Substitutions in a minibinder against molybdenum cofactor cytidylyltransferase

The binder covers a patch of molybdenum cofactor cytidylyltransferase, from the Rhizobium/Agrobacterium group, made up of a strand edge, two short helical stretches and neighbouring loops. Exposed hydrophobic side chains lie there among serines and basic residues. Every structure and binding outcome here is computed, and none is measured.

Target sequence: MKTIGGLLLAAGRSSRMPEGCHKPLAEFNGVPLVRRSAETMLRSDLRSVTVVTGHRSPEIQMALNGLPVFTTYNKNFAEGMGTSLACGFRHPSLASCDGVLVMLADMPEITEAHIAELLSAFRSGQDALVRGADGEKPGHPVIVPSAICSQMKKLDGDHGGKEALQRREVPVTMINIGKAALKDIDTVQDLLAAGGELCSRGE

Starting binder, 80 residues: MKKYSEELVKLLERLAELLQQFPNFEEEDFYEYVESIDLAELLRAMKILLRQFKEDEEIKETVEKIIEILKKEVEEEEKQ

The binder's third helix lies across target Pro68, Val69 and Phe70, and its second helix meets target Pro92. The loop before that second helix covers target Ala95, while binder Glu26 and Asp29 form salt bridges with target Lys153. Each mutant is built on and compared with the reference, the best design so far. All substitutions are in the binder.

Mutant 1. A45R replaces a third-helix alanine that rests against target Phe70. With A45R, the binder likely ranks far below the reference. No reliable bound arrangement emerges, so there are no new contacts to read. A long, positively charged side chain may fit poorly where a methyl group sat.

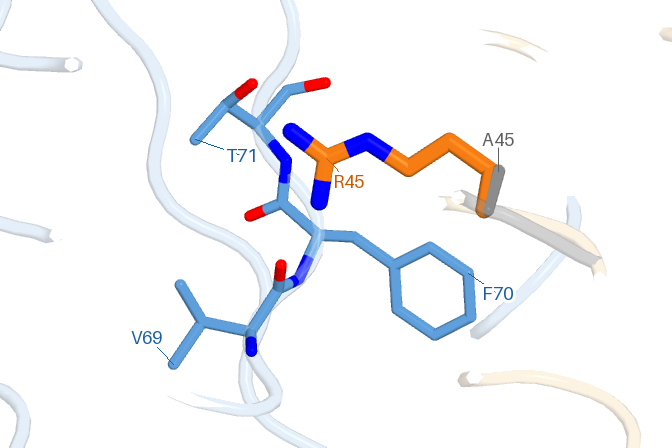
A45R overlaid on the reference pose near target Val69, Phe70 and Thr71, with the old side chain gray, the new one orange and target residues blue. Dashes in these pictures mark polar contacts in a single prediction; the discussion ignores those that don't recur across predictions.

Mutant 2. Consider L49F, one helical turn along, where leucine also leans on target Phe70. Predicted affinity is raised by a large margin, and this becomes the reference. Phe49 keeps that contact and reaches target Pro92 and Ser93. The short, branched leucine probably fits this spot less well, though the extra contacts need not be the cause.

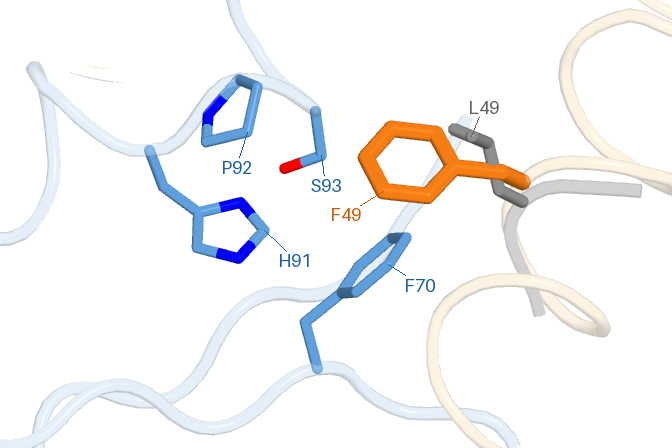
L49F with target Phe70, His91, Pro92 and Ser93.

Mutant 3. A45E puts an acid in place of the alanine against target Phe70. The substitution enhances predicted affinity and is carried forward. Glu45 still touches the ring and adds hydrogen bonds to target His91 and the Thr71 backbone. Binder Asn24 loses its packing on target Ala95, and binder Tyr33 a hydrogen bond to His91. The carboxylate presumably helps by satisfying donors at the edge of the hydrophobic patch.

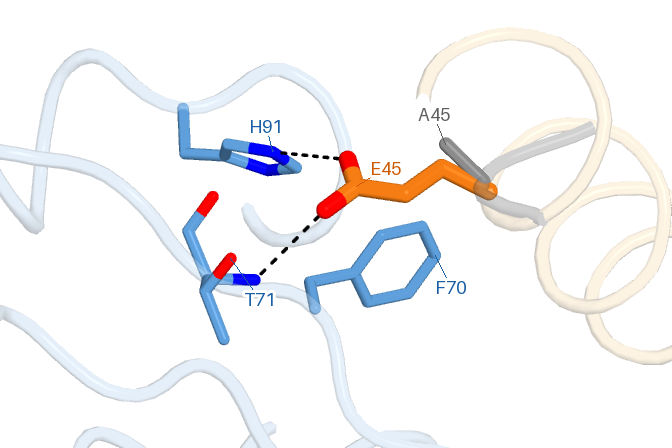
A45E with target Phe70, Thr71 and His91.

Mutant 4. E45L exchanges that glutamate, which touches target Phe70, Thr71 and His91, for leucine. It greatly weakens predicted binding, and the model finds no convincing placement for the binder. Lost hydrogen bonds seem an incomplete explanation, since alanine lacks them too. I suspect this site accepts bulk only when it can pair with the nearby donors.

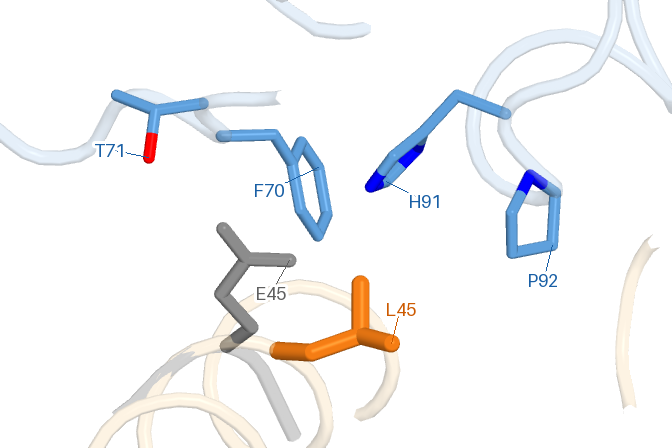
E45L overlaid on the reference pose near target Phe70, Thr71, His91 and Pro92.

Mutant 5. L19F+Q52M changes a first-helix leucine with no persistent target contact and a third-helix glutamine that touches target Arg47 and Ser93, hydrogen-bonding to the latter's backbone. Affinity is estimated to be higher than that of the reference, and both substitutions are kept. Phe19 grazes target Pro92. Met52 gives up the Ser93 hydrogen bond, retains its backbone bond to Arg47, and extends its packing to target Ser48 and Phe70. Broader packing may help, but neither substitution can be credited separately.

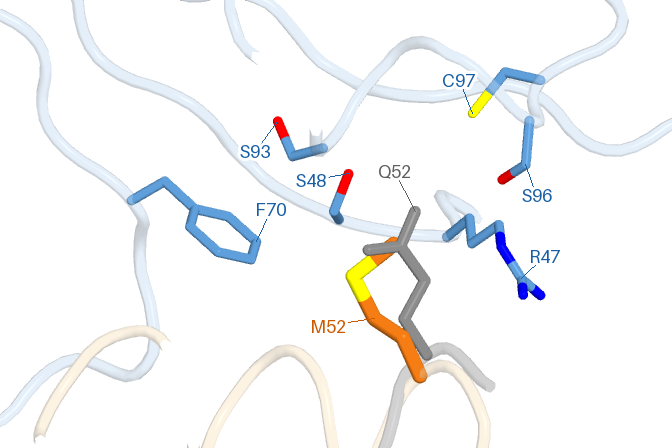
Q52M with target Arg47, Ser48, Phe70 and Ser93.

Mutant 6. F30Y+F49W enlarges two rings, one in the second helix on target Pro92 and the other on target Phe70, Pro92 and Ser93. In predicted standing, the pair matches the reference, which stays. Both new rings keep the same partners, while binder Phe25 loses target Ala95 and binder Glu45 loses its bond to target His91. The extra bulk appears to be accommodated without benefit.

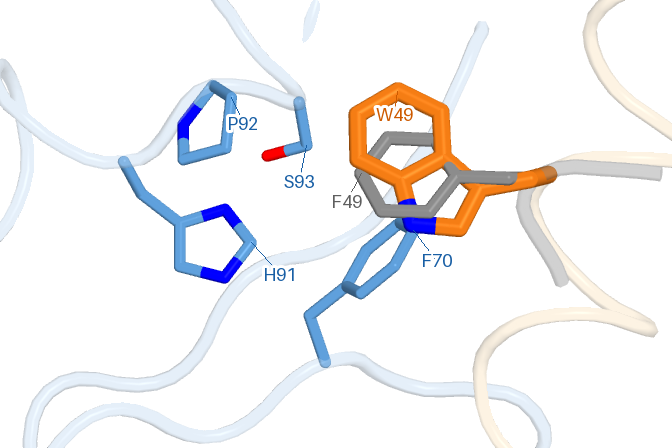
F49W with target Phe70, His91, Pro92 and Ser93.

Mutant 7. F25I+R51T replaces a loop phenylalanine on target Ala95 and a third-helix arginine that brushes target Pro68. With both, the binder likely ranks alongside the reference. Ile25 touches target Pro92 as well as Ala95, and Thr51 has no lasting partner. Binder Phe19 gains Ala95, and binder Asn24 switches its hydrogen bond from the backbone of target Ser146 to that of Cys97. An aliphatic group seems adequate at position 25.

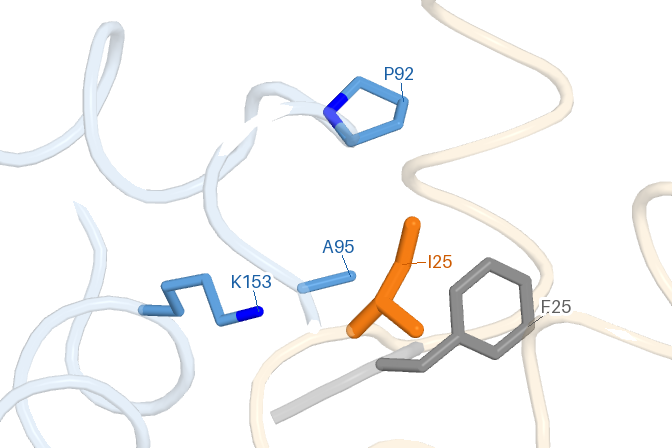
F25I with target Pro92, Ala95 and Lys153.

Mutant 8. Consider F25Y, which adds a hydroxyl to the ring on target Ala95. Computed affinity is neither raised nor lowered. Tyr25 keeps the same contact, so the hydroxyl apparently adds little. Binder Asn24 shifts again, packing on target Ser146 and trading its bond to that backbone for bonds to the Leu94 and Cys97 backbones.

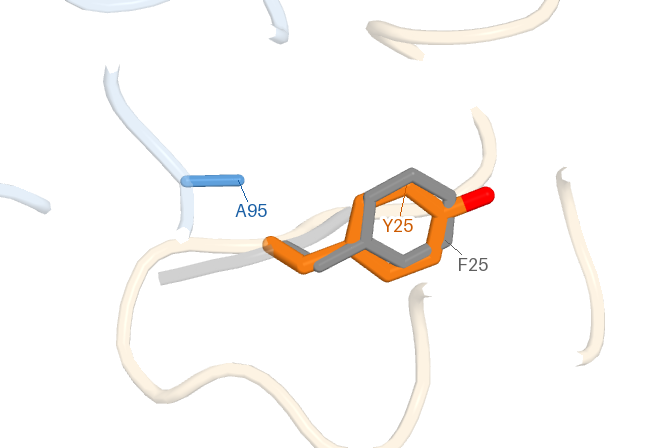
F25Y with target Ala95.

Mutant 9. R44Q+F53Y alters two third-helix residues, an arginine hydrogen-bonded to the target Val69 backbone and a phenylalanine resting on target Ser96. The pair is predicted to be neutral for affinity. Gln44 makes no consistent contact, while Tyr53 both packs against and hydrogen-bonds to Ser96. The changes could cancel, or each could matter little.

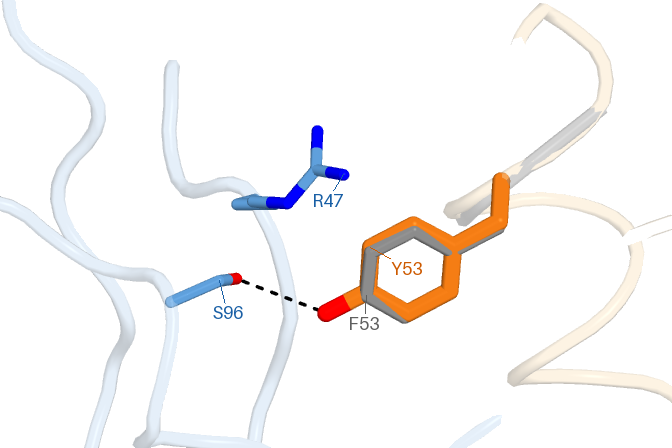
F53Y, in the double mutant, with target Arg47 and Ser96.

Mutant 10. F53Y alone changes the ring on target Ser96 with binder Arg44 in place. It leaves predicted binding essentially unchanged. Tyr53 hydrogen-bonds to Ser96 instead of packing on it, and binder Asn24 loses its bond to the target Ser146 backbone. With no gain here, the Arg44 bond also looks dispensable.

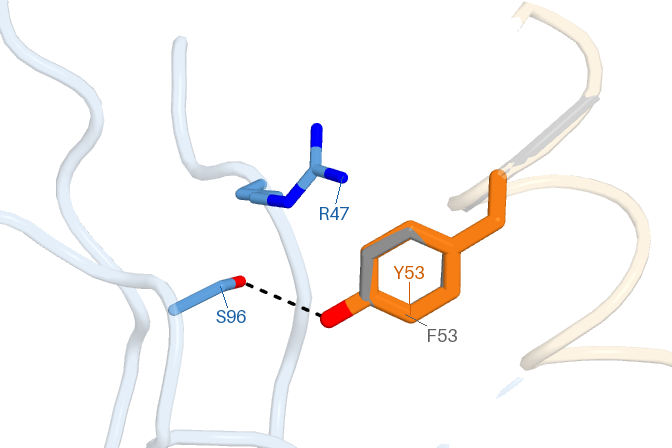
F53Y with target Arg47 and Ser96.

Mutant 11. N24L replaces the loop asparagine that touches target Ala95 and hydrogen-bonds to Ser146 and, through its own backbone, Lys153. Affinity is estimated to be close to that of the reference. Leu24 keeps the Lys153 bond, adds a main-chain bond with Ala95, and packs on target Ala95, Ser146 and Cys149. These contacts may offset the lost polar ones.

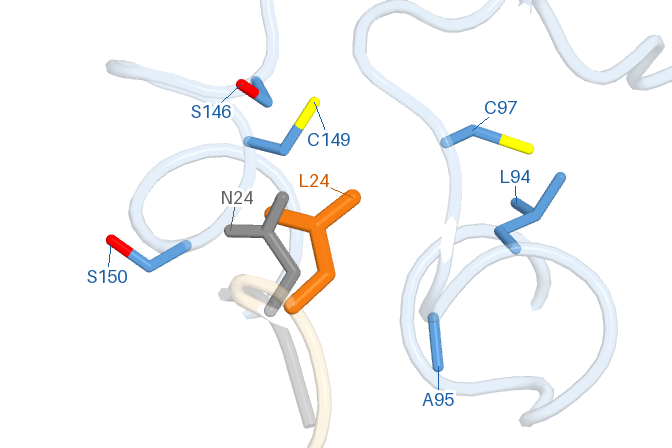
N24L with target Leu94, Ala95, Ser146 and Cys149.

Mutant 12. F49M swaps the ring spanning target Phe70, Pro92 and Ser93 for a flexible chain. Its computed standing is level with the reference. Met49 touches only Phe70, just as leucine did, so the contacts do not explain phenylalanine's advantage over leucine. Side-chain shape may matter more than aromaticity.

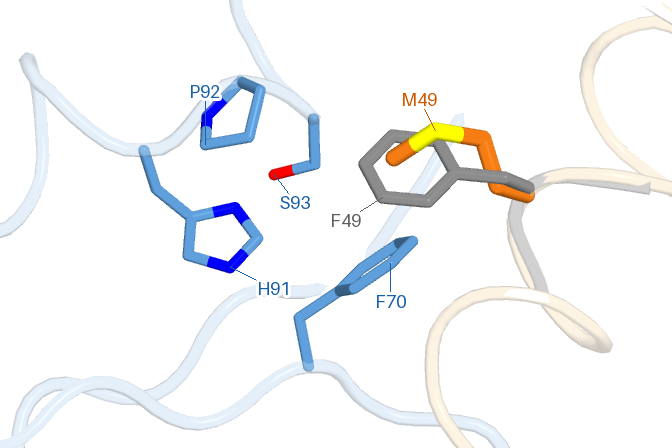
F49M with target Phe70, His91, Pro92 and Ser93.

Mutant 13. N24F puts a ring in place of the asparagine beside target Ala95, Ser146 and Lys153. With N24F, the binder likely ranks alongside the reference. Phe24 keeps the backbone bond to Lys153 and lies against target Leu94, Ala95, Ser146, Cys149 and Lys153, while binder Pro23 reaches target Ser96. Polar and hydrophobic side chains seem to serve equally here.

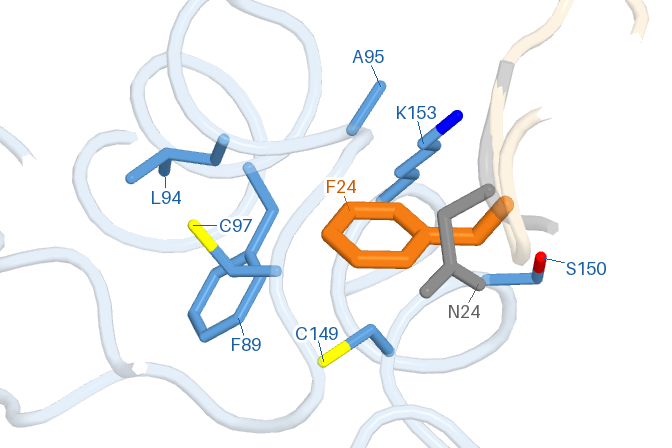
N24F with target Leu94, Ala95, Cys149 and Lys153.

Mutant 14. Consider F53N, which replaces the ring on target Ser96 with a small amide. Modelled affinity holds about steady. Asn53 leaves Ser96 and hydrogen-bonds to target Arg47, suggesting that the ring's packing is replaceable.

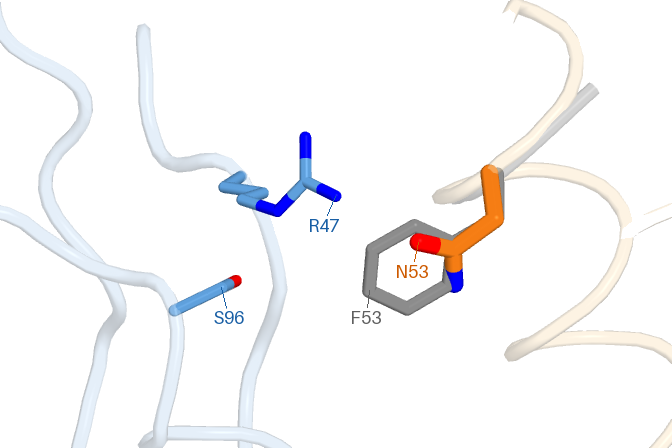
F53N with target Arg47 and Ser96.

Mutant 15. F53L replaces the same ring on target Ser96 with an aliphatic group. The substitution is neutral with respect to predicted affinity. Leu53 only skims target Arg47 and Ser96, so this position probably contributes little.

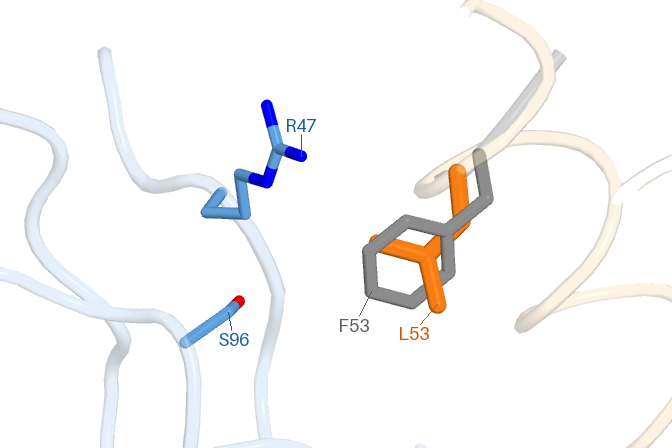
F53L with target Arg47 and Ser96.

Mutant 16. E41I removes a third-helix acid in marginal contact with target Thr71. It leaves expected binding much as it was. Ile41 finds no regular partner, and binder Glu45 loses its bond to target His91. As in mutant 6, that bond seems not to be essential.

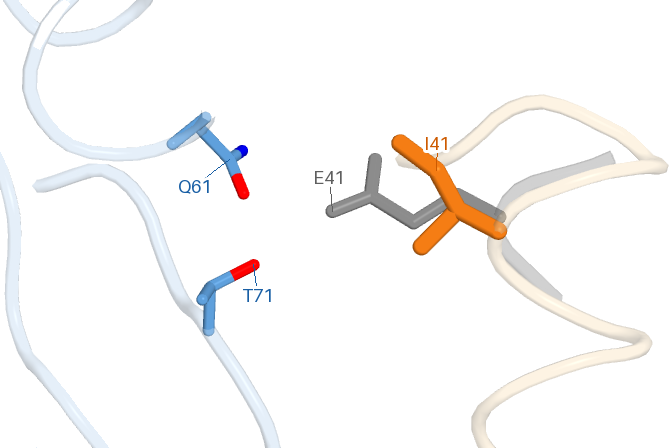
E41I with target Gln61 and Thr71.

Mutant 17. F30W+E41D enlarges the ring on target Pro92 and shortens the acid near target Thr71. Estimated affinity stays close to that of the reference. Trp30 still lies on Pro92, and Asp41 just reaches target Gln61. The proline probably offers little more surface to a larger ring.

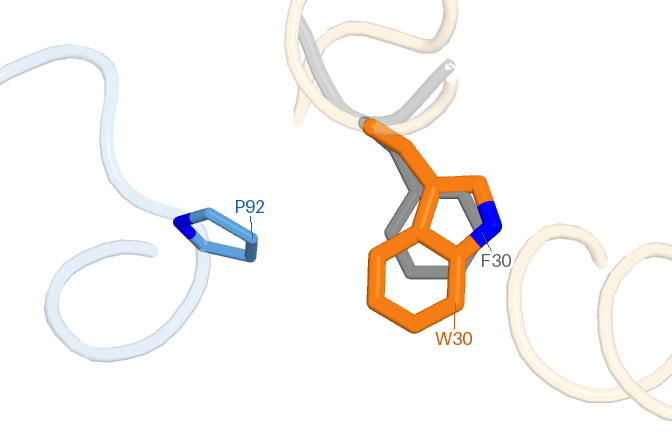
F30W with target Pro92.

The best design is mutant 5, carrying L19F+A45E+L49F+Q52M. It is predicted to bind far better than the start, with a confidently modelled interface.

Final binder: MKKYSEELVKLLERLAELFQQFPNFEEEDFYEYVESIDLAELLREMKIFLRMFKEDEEIKETVEKIIEILKKEVEEEEKQ

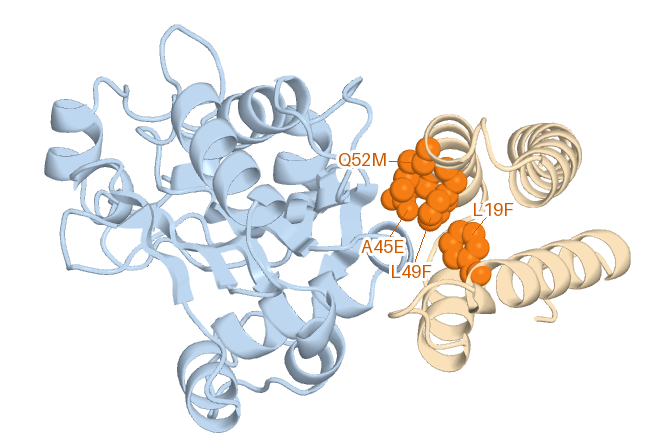
The final complex, with the target pale blue, the binder pale orange and side chains that differ from the start as orange spheres.

The predictions favor an interface centred on target Phe70, surrounded by binder positions 45, 48, 49 and 52. At 45 they favor glutamate, which reaches the target Thr71 backbone, over alanine, and strongly disfavor arginine and leucine. At 49 they favor phenylalanine over leucine, with methionine comparable and tryptophan tolerated alongside F30Y. Methionine at 52 is favored together with Phe19, their separate contributions unknown.

The models also keep aromatic residues at binder positions 30 and 33 over target Pro92, and hydrophobic ones at 22 and 25 over target Ala95. Binder Ile48 stays on target Phe70, and Glu26 and Asp29 pair with target Lys153. Positions 22, 26, 29, 33 and 48 are never varied, so their importance is inferred from contacts alone. Binder positions 24, 25, 30, 41, 44, 51 and 53 accept the substitutions tried, some only tested in pairs, but extra bulk or hydrogen bonds there bring no predicted gain.